# A nanobody for an Hpt domain-containing protein from Devosia

The target was an Hpt domain-containing protein from Devosia.

Target sequence: MTEPVPFEITMAALREHFTTRARSEGEELKLLAGTVVVDETALKRIRRIAHSLAGAAAIFGMPAVSTEAADLEEAIVDGAPENDIASQSTLLADRLTNLGSCQPA

Starting nanobody: QVQLQESGGGLVQAGGSLRLSCKASGITSRDLIMTWYRQAPGKERELVALITYSGFTDTVDSVKGRFTISRDNVQNTVYLEMNNLKPEDTAVYYCNAISPKKPAEYWGQGTQVTVSS

Computed backbone of the complex, before any changes:
């Protein structure tokens, strides 16, 4: 049995990995939001991104991301107008691409 | 007390497949992040894949599309399905569990994977 790796080092590395992935998904989400009105495949991808972030972001210290992603997923499940989904997707994308900023949400 | 036990390692030819298992005992925690790491000879330990209790998964770019992480909540087991294996995947693979809220971190003992060319 080796000495345990300090929790804080491990958690920081996982958070950095998540943050990098989340910024990339934010860039993708910006593009998808522009096509959701005309592309049903974009809606499915948006829902998958939202579901994934809603389940994980709070664990990594980003509860606003989890809340916004859950709201977006619910809007899609409830059949909200595609323009509303595009607007919510754009807002979430802006938050994701700004992760690591000192700016409050 | 949480204990992690890896299994499923071994020798495989390039292009082959293996499925690693990490059975966790002493937990049913809903806050665990489960992770696979690997360490090749002469290299530092590196992240391979993670799965959260909520089902979020991610893999590093070098194995994306070839490795899949999954979980069986009934058996408290995390899997790493490894496909299209390459000699550079040769390493000791370690299971890790982290509980952010306690906080706590646990490691398995590792399982050797060797991919022959």
């Amino acid at each position: 049995m080796t000495e345990p790796v300090p929790f804080e080092i491990t958690m920081a590395a996982l958070r950095e990995h998540f943050t990098t992935r989340a910024r990339s998904e934010g860039e993708e989400l910006k593009l998808l939001a522009g096509t959701v009105v005309v592309d049903e495949t974009a809606l499915k991808r948006i829902r998958r991104i939202a579901h994934s972030l809603a389940g994980a972001a709070a664990i990594f210290g980003m509860p606003a991301v989890s809340t916004e992603a859950a709201d977006l997923e619910e809007a899609i499940v409830d059949g909200a107008p595609e323009n509303d989904i595009a607007s919510q997707s754009t807002l979430l994308a802006d938050r994701l691409t700004n992760l690591g900023s000192c700016q409050p949400a | 007390q949480v204990q992690l036990q890896e299994s499923g390692g071994g020798l495989v030819q390039a292009g082959g497949s293996l499925r690693l298992s990490c059975k966790a005992s002493g937990i049913t925690s809903r806050d665990l992040i489960m992770t696979w790491y690997r360490q090749a000879p002469g290299k530092e330990r590196e992240l391979v894949a993670l799965i959260t209790y909520s089902g979020f998964t991610d893999t590093v770019d070098s194995v994306k599309g070839r490795f899949t992480i999954s979980r069986d909540n009934v058996q408290n087991t995390v899997y790493l399905e490894m496909n299209n294996l390459k000699p550079e995947d040769t390493a000791v693979y370690y299971c890790n569990a982290i509980s952010p809220k306690k906080p706590a971190e646990y490691w398995g003992q590792g399982t050797q994977v060797t991919v022959s060319s």

All the structures and outcomes here were predicted by computer, and none was measured.

## The target's N-terminal stretch and hydrophobic patch

The first trial changed E to Q at position 105 of the binder (numbered sequentially), and predicted affinity was higher. This CDR3 residue already hydrogen-bonded to target T10. Glutamine kept that bond, added one to the backbone of target V5 and lay against target F7. Why might that help? An amide can donate a hydrogen bond to a backbone carbonyl, which a charged glutamate cannot. Q105 was carried forward.

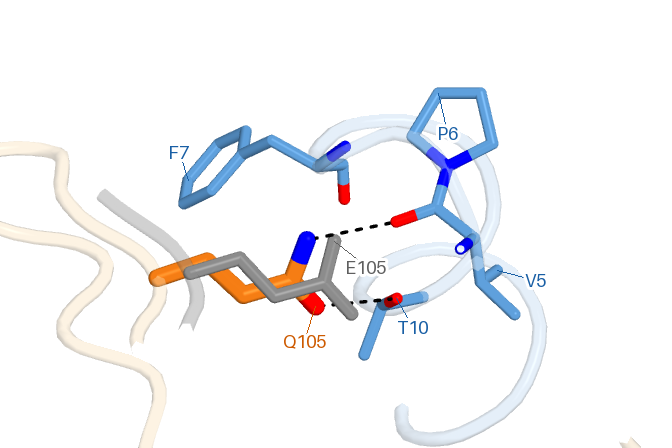
E to Q at position 105, with the old side chain gray, the new one orange and target V5, P6, F7 and T10 blue. The close-ups each come from a single predicted structure, whose polar contacts are dashed; the description keeps to bonds found in a majority of the models.

In CDR2, T to F at position 52 gave a poorer predicted binder than the best design so far. Threonine had rested on target F60, and the ring reached target A56 and I59 too, but binder I33 lost target M11. Perhaps the bulk disturbed its neighbours. T52 stayed.

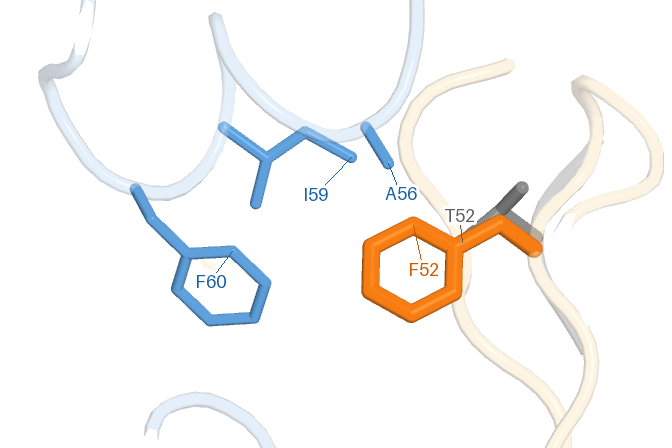
T to F at position 52, beside target A56, I59 and F60.

Next came I to N at position 98 with P to G at position 103, a pair predicted to be harmful. Isoleucine had covered target F7, T10 and M11, whereas asparagine met only target L14. Glycine kept little of proline's contact with target F7. Both replacements removed nonpolar surface, a plausible cost, and neither was kept.

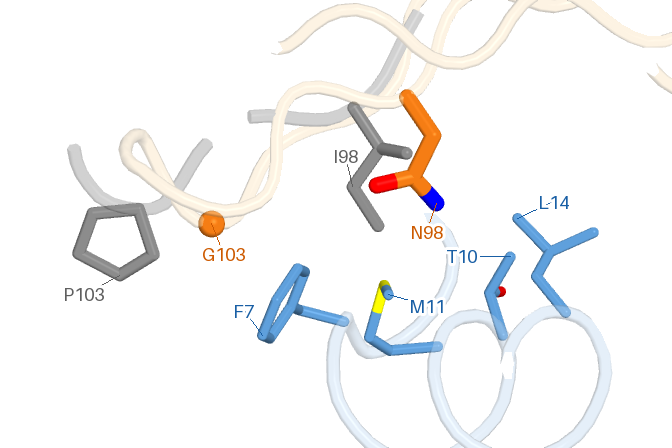
I to N at position 98 and P to G at position 103, with target F7, T10, M11 and L14.

One trial combined I to N at position 33, T to V at position 35, G to S at position 55 and D to M at position 58. Predicted affinity was far lower, and the binder could not be placed reliably, so we know only the old contacts. Binder I33 had sat among target M11, L14, I59 and F60, T35 had touched target L14, and binder G55 had lacked a steady partner. Binder D58 had made a hydrogen bond to target H17 and a salt bridge to target R21. Putting an amide in a greasy patch or removing that charge could each have hurt. The set was dropped.

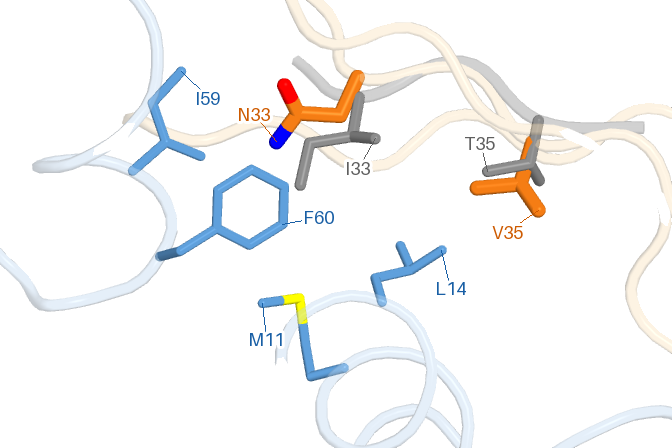
I to N at position 33 and T to V at position 35, laid onto the earlier design's pose, with target M11, L14, I59 and F60.

## The helical face beneath CDR2 and CDR3

Another trial brought L to I at position 50, F to W at position 56, P to F at position 100 and A to V at position 104. The result was a better predicted binder. I50 kept target L14 and added H17, while the broader ring of W56 kept target F18, R21 and A56 and extended to F60. Where proline had met target M11 and I59, F100 spread across target M11, L14, R15 and F60. Position 104 only grazed target F7, before and after. Fuller coverage of this largely hydrophobic face probably helped, though this trial cannot divide the credit. All four went forward.

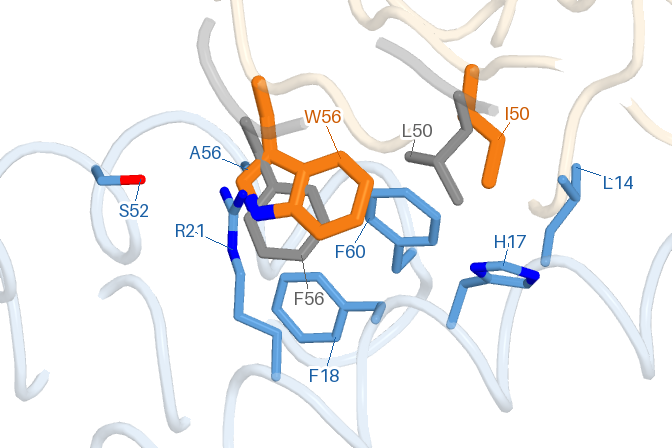
F to W at position 56 and L to I at position 50, with target residues including L14, H17, F18, R21 and F60.

With N to H at position 96 and I to L at position 98, predicted affinity was higher again. Asparagine had hardly reached target T10, and histidine settled against it. Leucine held isoleucine's contacts with target F7, T10 and M11 and added L14, from which binder T35 and L47 withdrew. Leucine branches farther from the backbone, which may have suited this spot. Both replacements joined the best design so far.

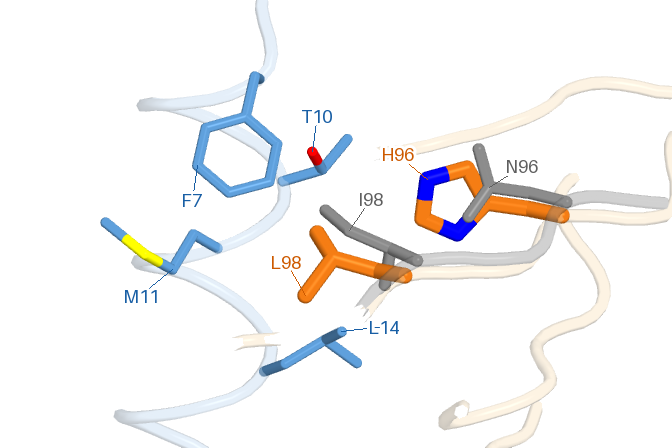
I to L at position 98 and N to H at position 96, with target F7, T10, M11 and L14.

## Around target L14 and F60

In CDR1, I to W at position 33 was predicted to be very harmful. Tryptophan retained target L14, I59 and F60 and even added A56. But look at the neighbours: binder T52 lost target F60, and F100 lost target R15. The large ring may have crowded side chains that already fitted well. I33 remained.

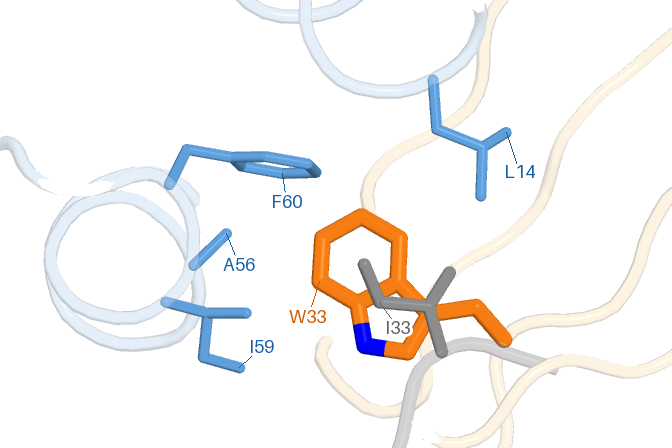
I to W at position 33, with target L14, A56, I59 and F60.

Pairing I to L at position 33 with F to Y at position 100 made a much poorer predicted binder. Leucine kept target L14 and F60 but let go of I59. Tyrosine touched target I59 and gave up all of phenylalanine's partners, possibly because its hydroxyl was costly to bury. We cannot separate the two effects, and both replacements were discarded.

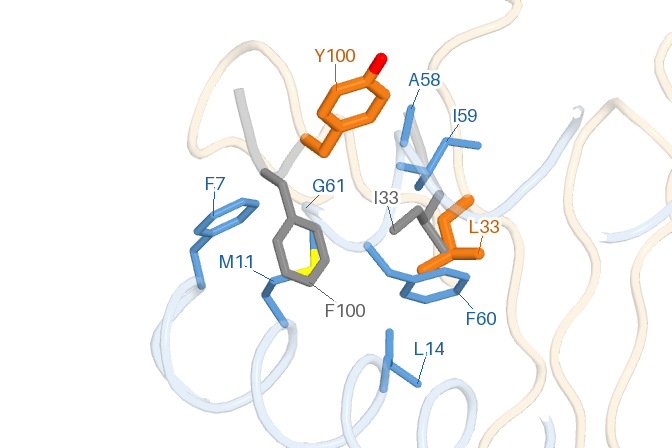
F to Y at position 100 and I to L at position 33, with target residues including M11, L14, I59 and F60.

On its own, T to V at position 35 left predicted affinity far lower. Threonine only brushed target L14, and valine pressed against it, but F100 lost target M11 and the binder's framework residue R45 lost target P4 and V5. The two side chains are nearly the same size, so the hydroxyl may have mattered to how the binder sat. Threonine was retained.

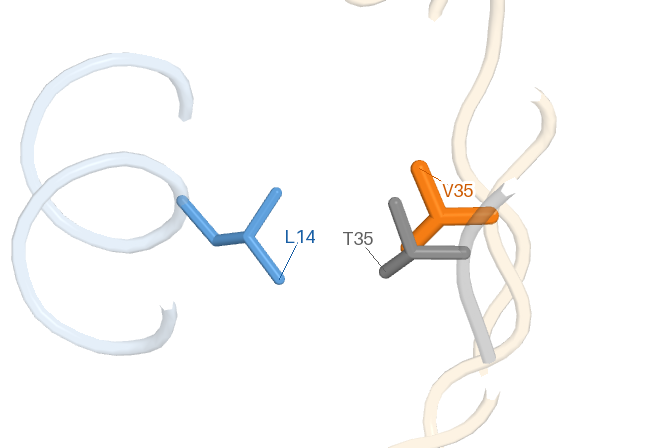
T to V at position 35, next to target L14.

## The rim and the centre of the interface

T to L at position 57 was predicted to be harmful. This binder residue hydrogen-bonded to target R21 through its backbone, and leucine did likewise. Next door, however, binder D58 lost its hydrogen bond to target H17, which may account for the result. The replacement was set aside.

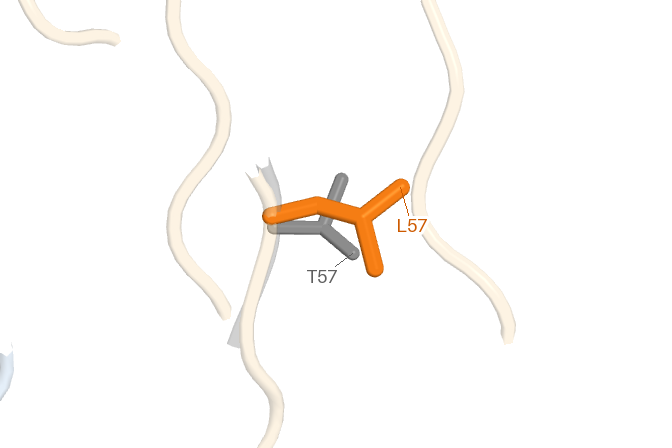
T to L at position 57, with no target residue near enough to draw.

A trial of R to T at position 30, S to T at position 54, L to F at position 98 and S to T at position 99 produced a far poorer predicted binder. Positions 30 and 99 lost faint contacts with target I59 and F7, respectively, while T54 preserved serine's hydrogen bond to the backbone of target G55. F98 held target F7, M11 and L14 but lost T10, and binder I33 came off target L14 and F60. The ring at 98 may have been too bulky, although it was never tested alone. None of these was adopted.

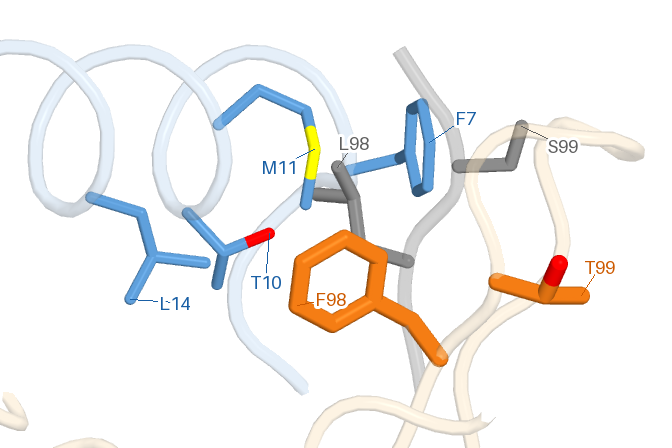
L to F at position 98 and S to T at position 99, with target F7, T10, M11 and L14.

After D to I at position 31, predicted affinity was much lower. Aspartate had merely skimmed target I59, and isoleucine had no stable partner, so the local contacts do not explain this. Farther away, binder R45 lost target P4 and V5, and H96 lost target T10, suggesting that the whole binder had shifted. D31 stayed.

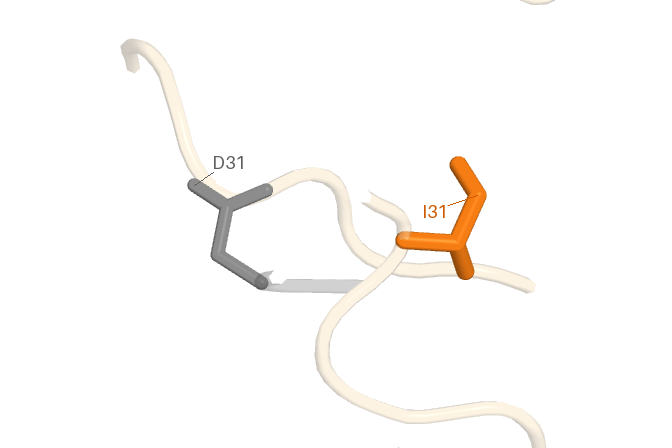
D to I at position 31, with the old binder laid onto the new pose and no target residue near enough to draw.

T to L at position 35 was predicted to be strongly harmful. Leucine made firmer contact with target L14 than threonine had, but binder L98 lost that same residue and H96 lost target T10. As with valine, a more hydrophobic side chain here seemed to gain its contact at CDR3's expense. The design kept T35.

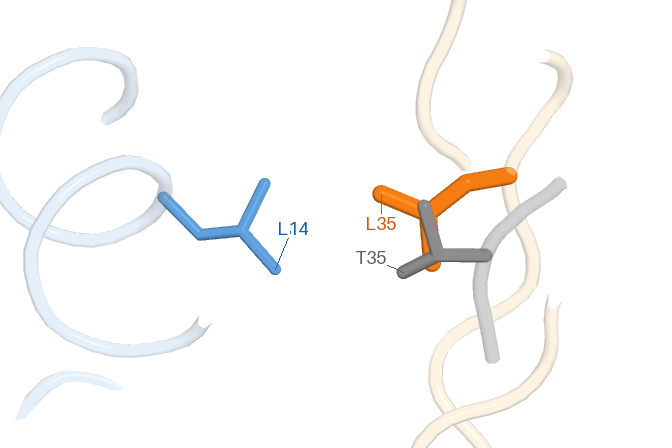
T to L at position 35, beside target L14.

## CDR3 and the edge of CDR2

Within CDR3, L to I at position 98, F to I at position 100, P to S at position 103 and Q to D at position 105 together gave a much poorer predicted binder. Positions 98 and 103 kept their partners. I100 touched target M11 and I59, giving up L14, R15 and F60. D105 still bonded to target T10 but lost the hydrogen bonds to target E3 and the V5 backbone, as one might expect of a short, acidic side chain. Either set of losses could have mattered, and all four replacements were rejected.

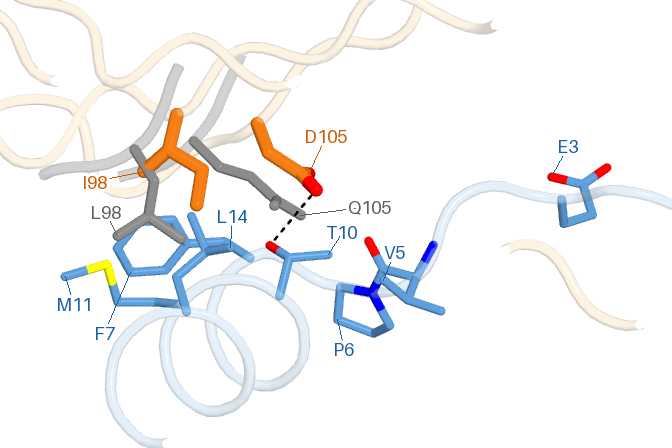
L to I at position 98 and Q to D at position 105, with target residues including E3, V5, F7, T10 and L14.

T to D at position 57 was predicted to be harmless, with about the same result as the best design so far. The backbone hydrogen bond to target R21 persisted, and no other contact changed. Given the earlier leucine result, this position may tolerate small polar side chains more readily than a larger greasy one. With no clear gain, T57 remained.

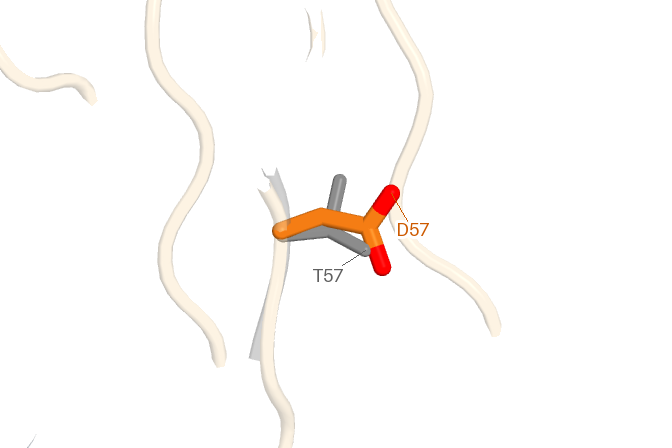
T to D at position 57, with no target residue close enough to show.

F to V at position 100, made alone, sent predicted affinity far lower. Of target M11, L14, R15 and F60, valine reached only M11. Here we can see the ring's contribution in isolation: a small hydrophobic side chain apparently could not span the patch. F100 was kept.

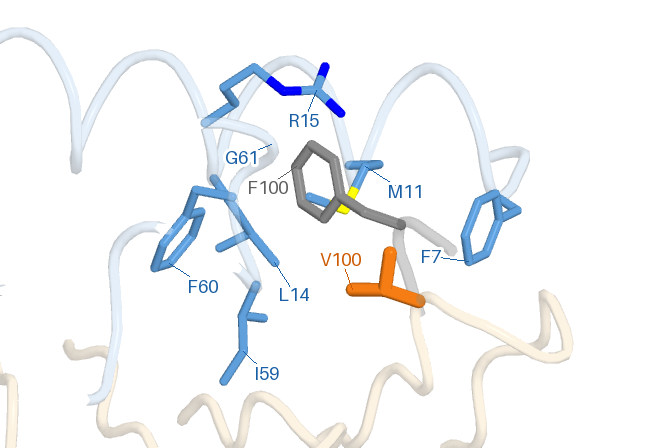
F to V at position 100, with target residues including M11, L14, R15 and F60.

The combination of D to V at position 31 and F to Y at position 100 was predicted to be very harmful. Valine lost aspartate's light touch on target I59, and tyrosine made no steady target contact at all. Both designs containing Y100 thus lost phenylalanine's contacts, but a hydrophobic residue at 31 had also been costly alone, so the blame cannot be assigned. Neither replacement went forward.

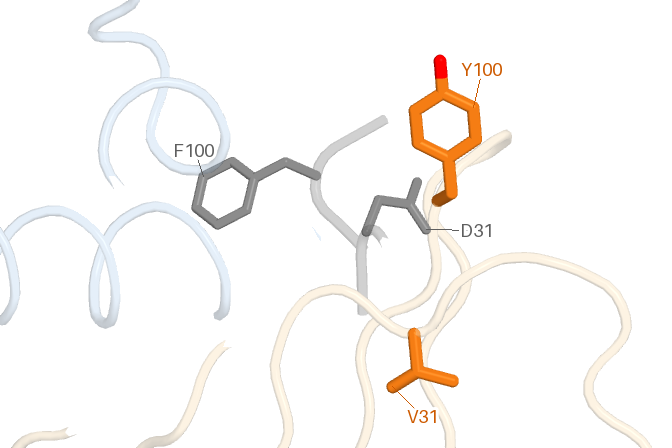
F to Y at position 100 and D to V at position 31, with the old binder laid onto the new pose and no target residue near enough to draw.

Changing F to W at position 100 yielded a poorer predicted binder. Tryptophan kept target M11 and F60, added G61, and hydrogen-bonded to the backbone of target A58 and I59, but it left target L14 and R15. The new bonds apparently did not repay the lost packing, and phenylalanine stayed.

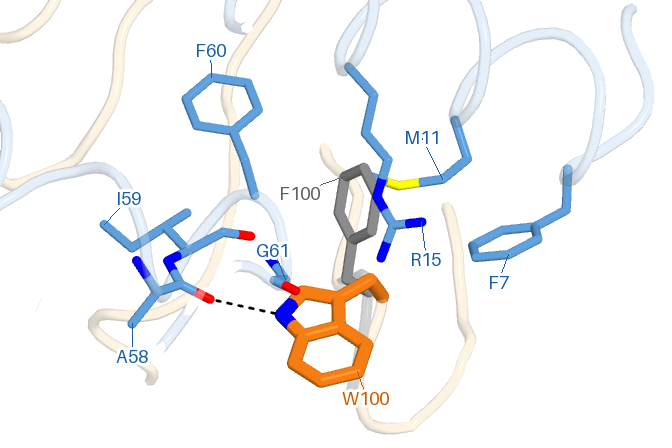
F to W at position 100, with target residues including M11, A58, I59, F60 and G61.

## The whole interface

The best design overall carried I50, W56, H96, L98, F100, V104 and Q105, and its predicted affinity was far higher than that of the starting nanobody.

Final sequence: QVQLQESGGGLVQAGGSLRLSCKASGITSRDLIMTWYRQAPGKERELVAIITYSGWTDTVDSVKGRFTISRDNVQNTVYLEMNNLKPEDTAVYYCHALSFKKPVQYWGQGTQVTVSS

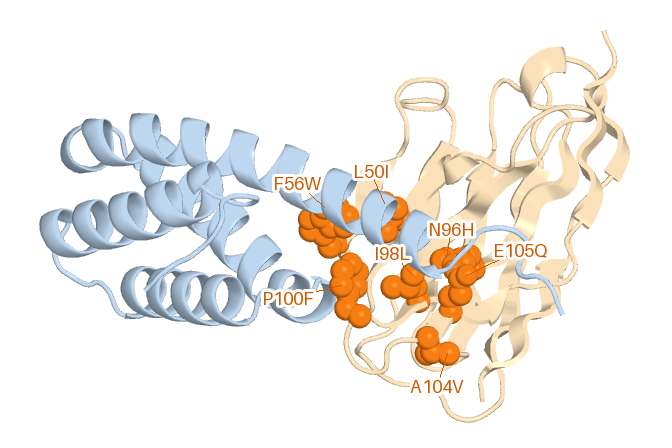
The final complex, with the target pale blue, the binder pale orange and side chains that differ from the start as orange spheres.

So what did this target want? The predictions favored closely fitted hydrophobic side chains over target F7, M11, L14, F18, I59 and F60. On the binder, that meant isoleucine at 33, aliphatic residues at 50 and 98, a broad aromatic at 56 and phenylalanine at 100. Single replacements supported I33 and F100, whereas I50, W56 and L98, like H96 against target T10, arrived in groups.

Around that core, the predictions favored polar partners, most clearly a glutamine at 105 bonding to target E3, T10 and the V5 backbone. The best design also kept hydrogen bonds from binder S54 to the backbone of target G55, from the backbone of binder T57 to target R21, and from binder D58 to target H17.

They argued against large rings at binder positions 33 and 52, hydrophobic replacements at 31, 35 and 57, and either shrinking or enlarging F100. Several of those changes gained a contact locally while a neighbour lost one, so each replacement had to be judged across the whole interface.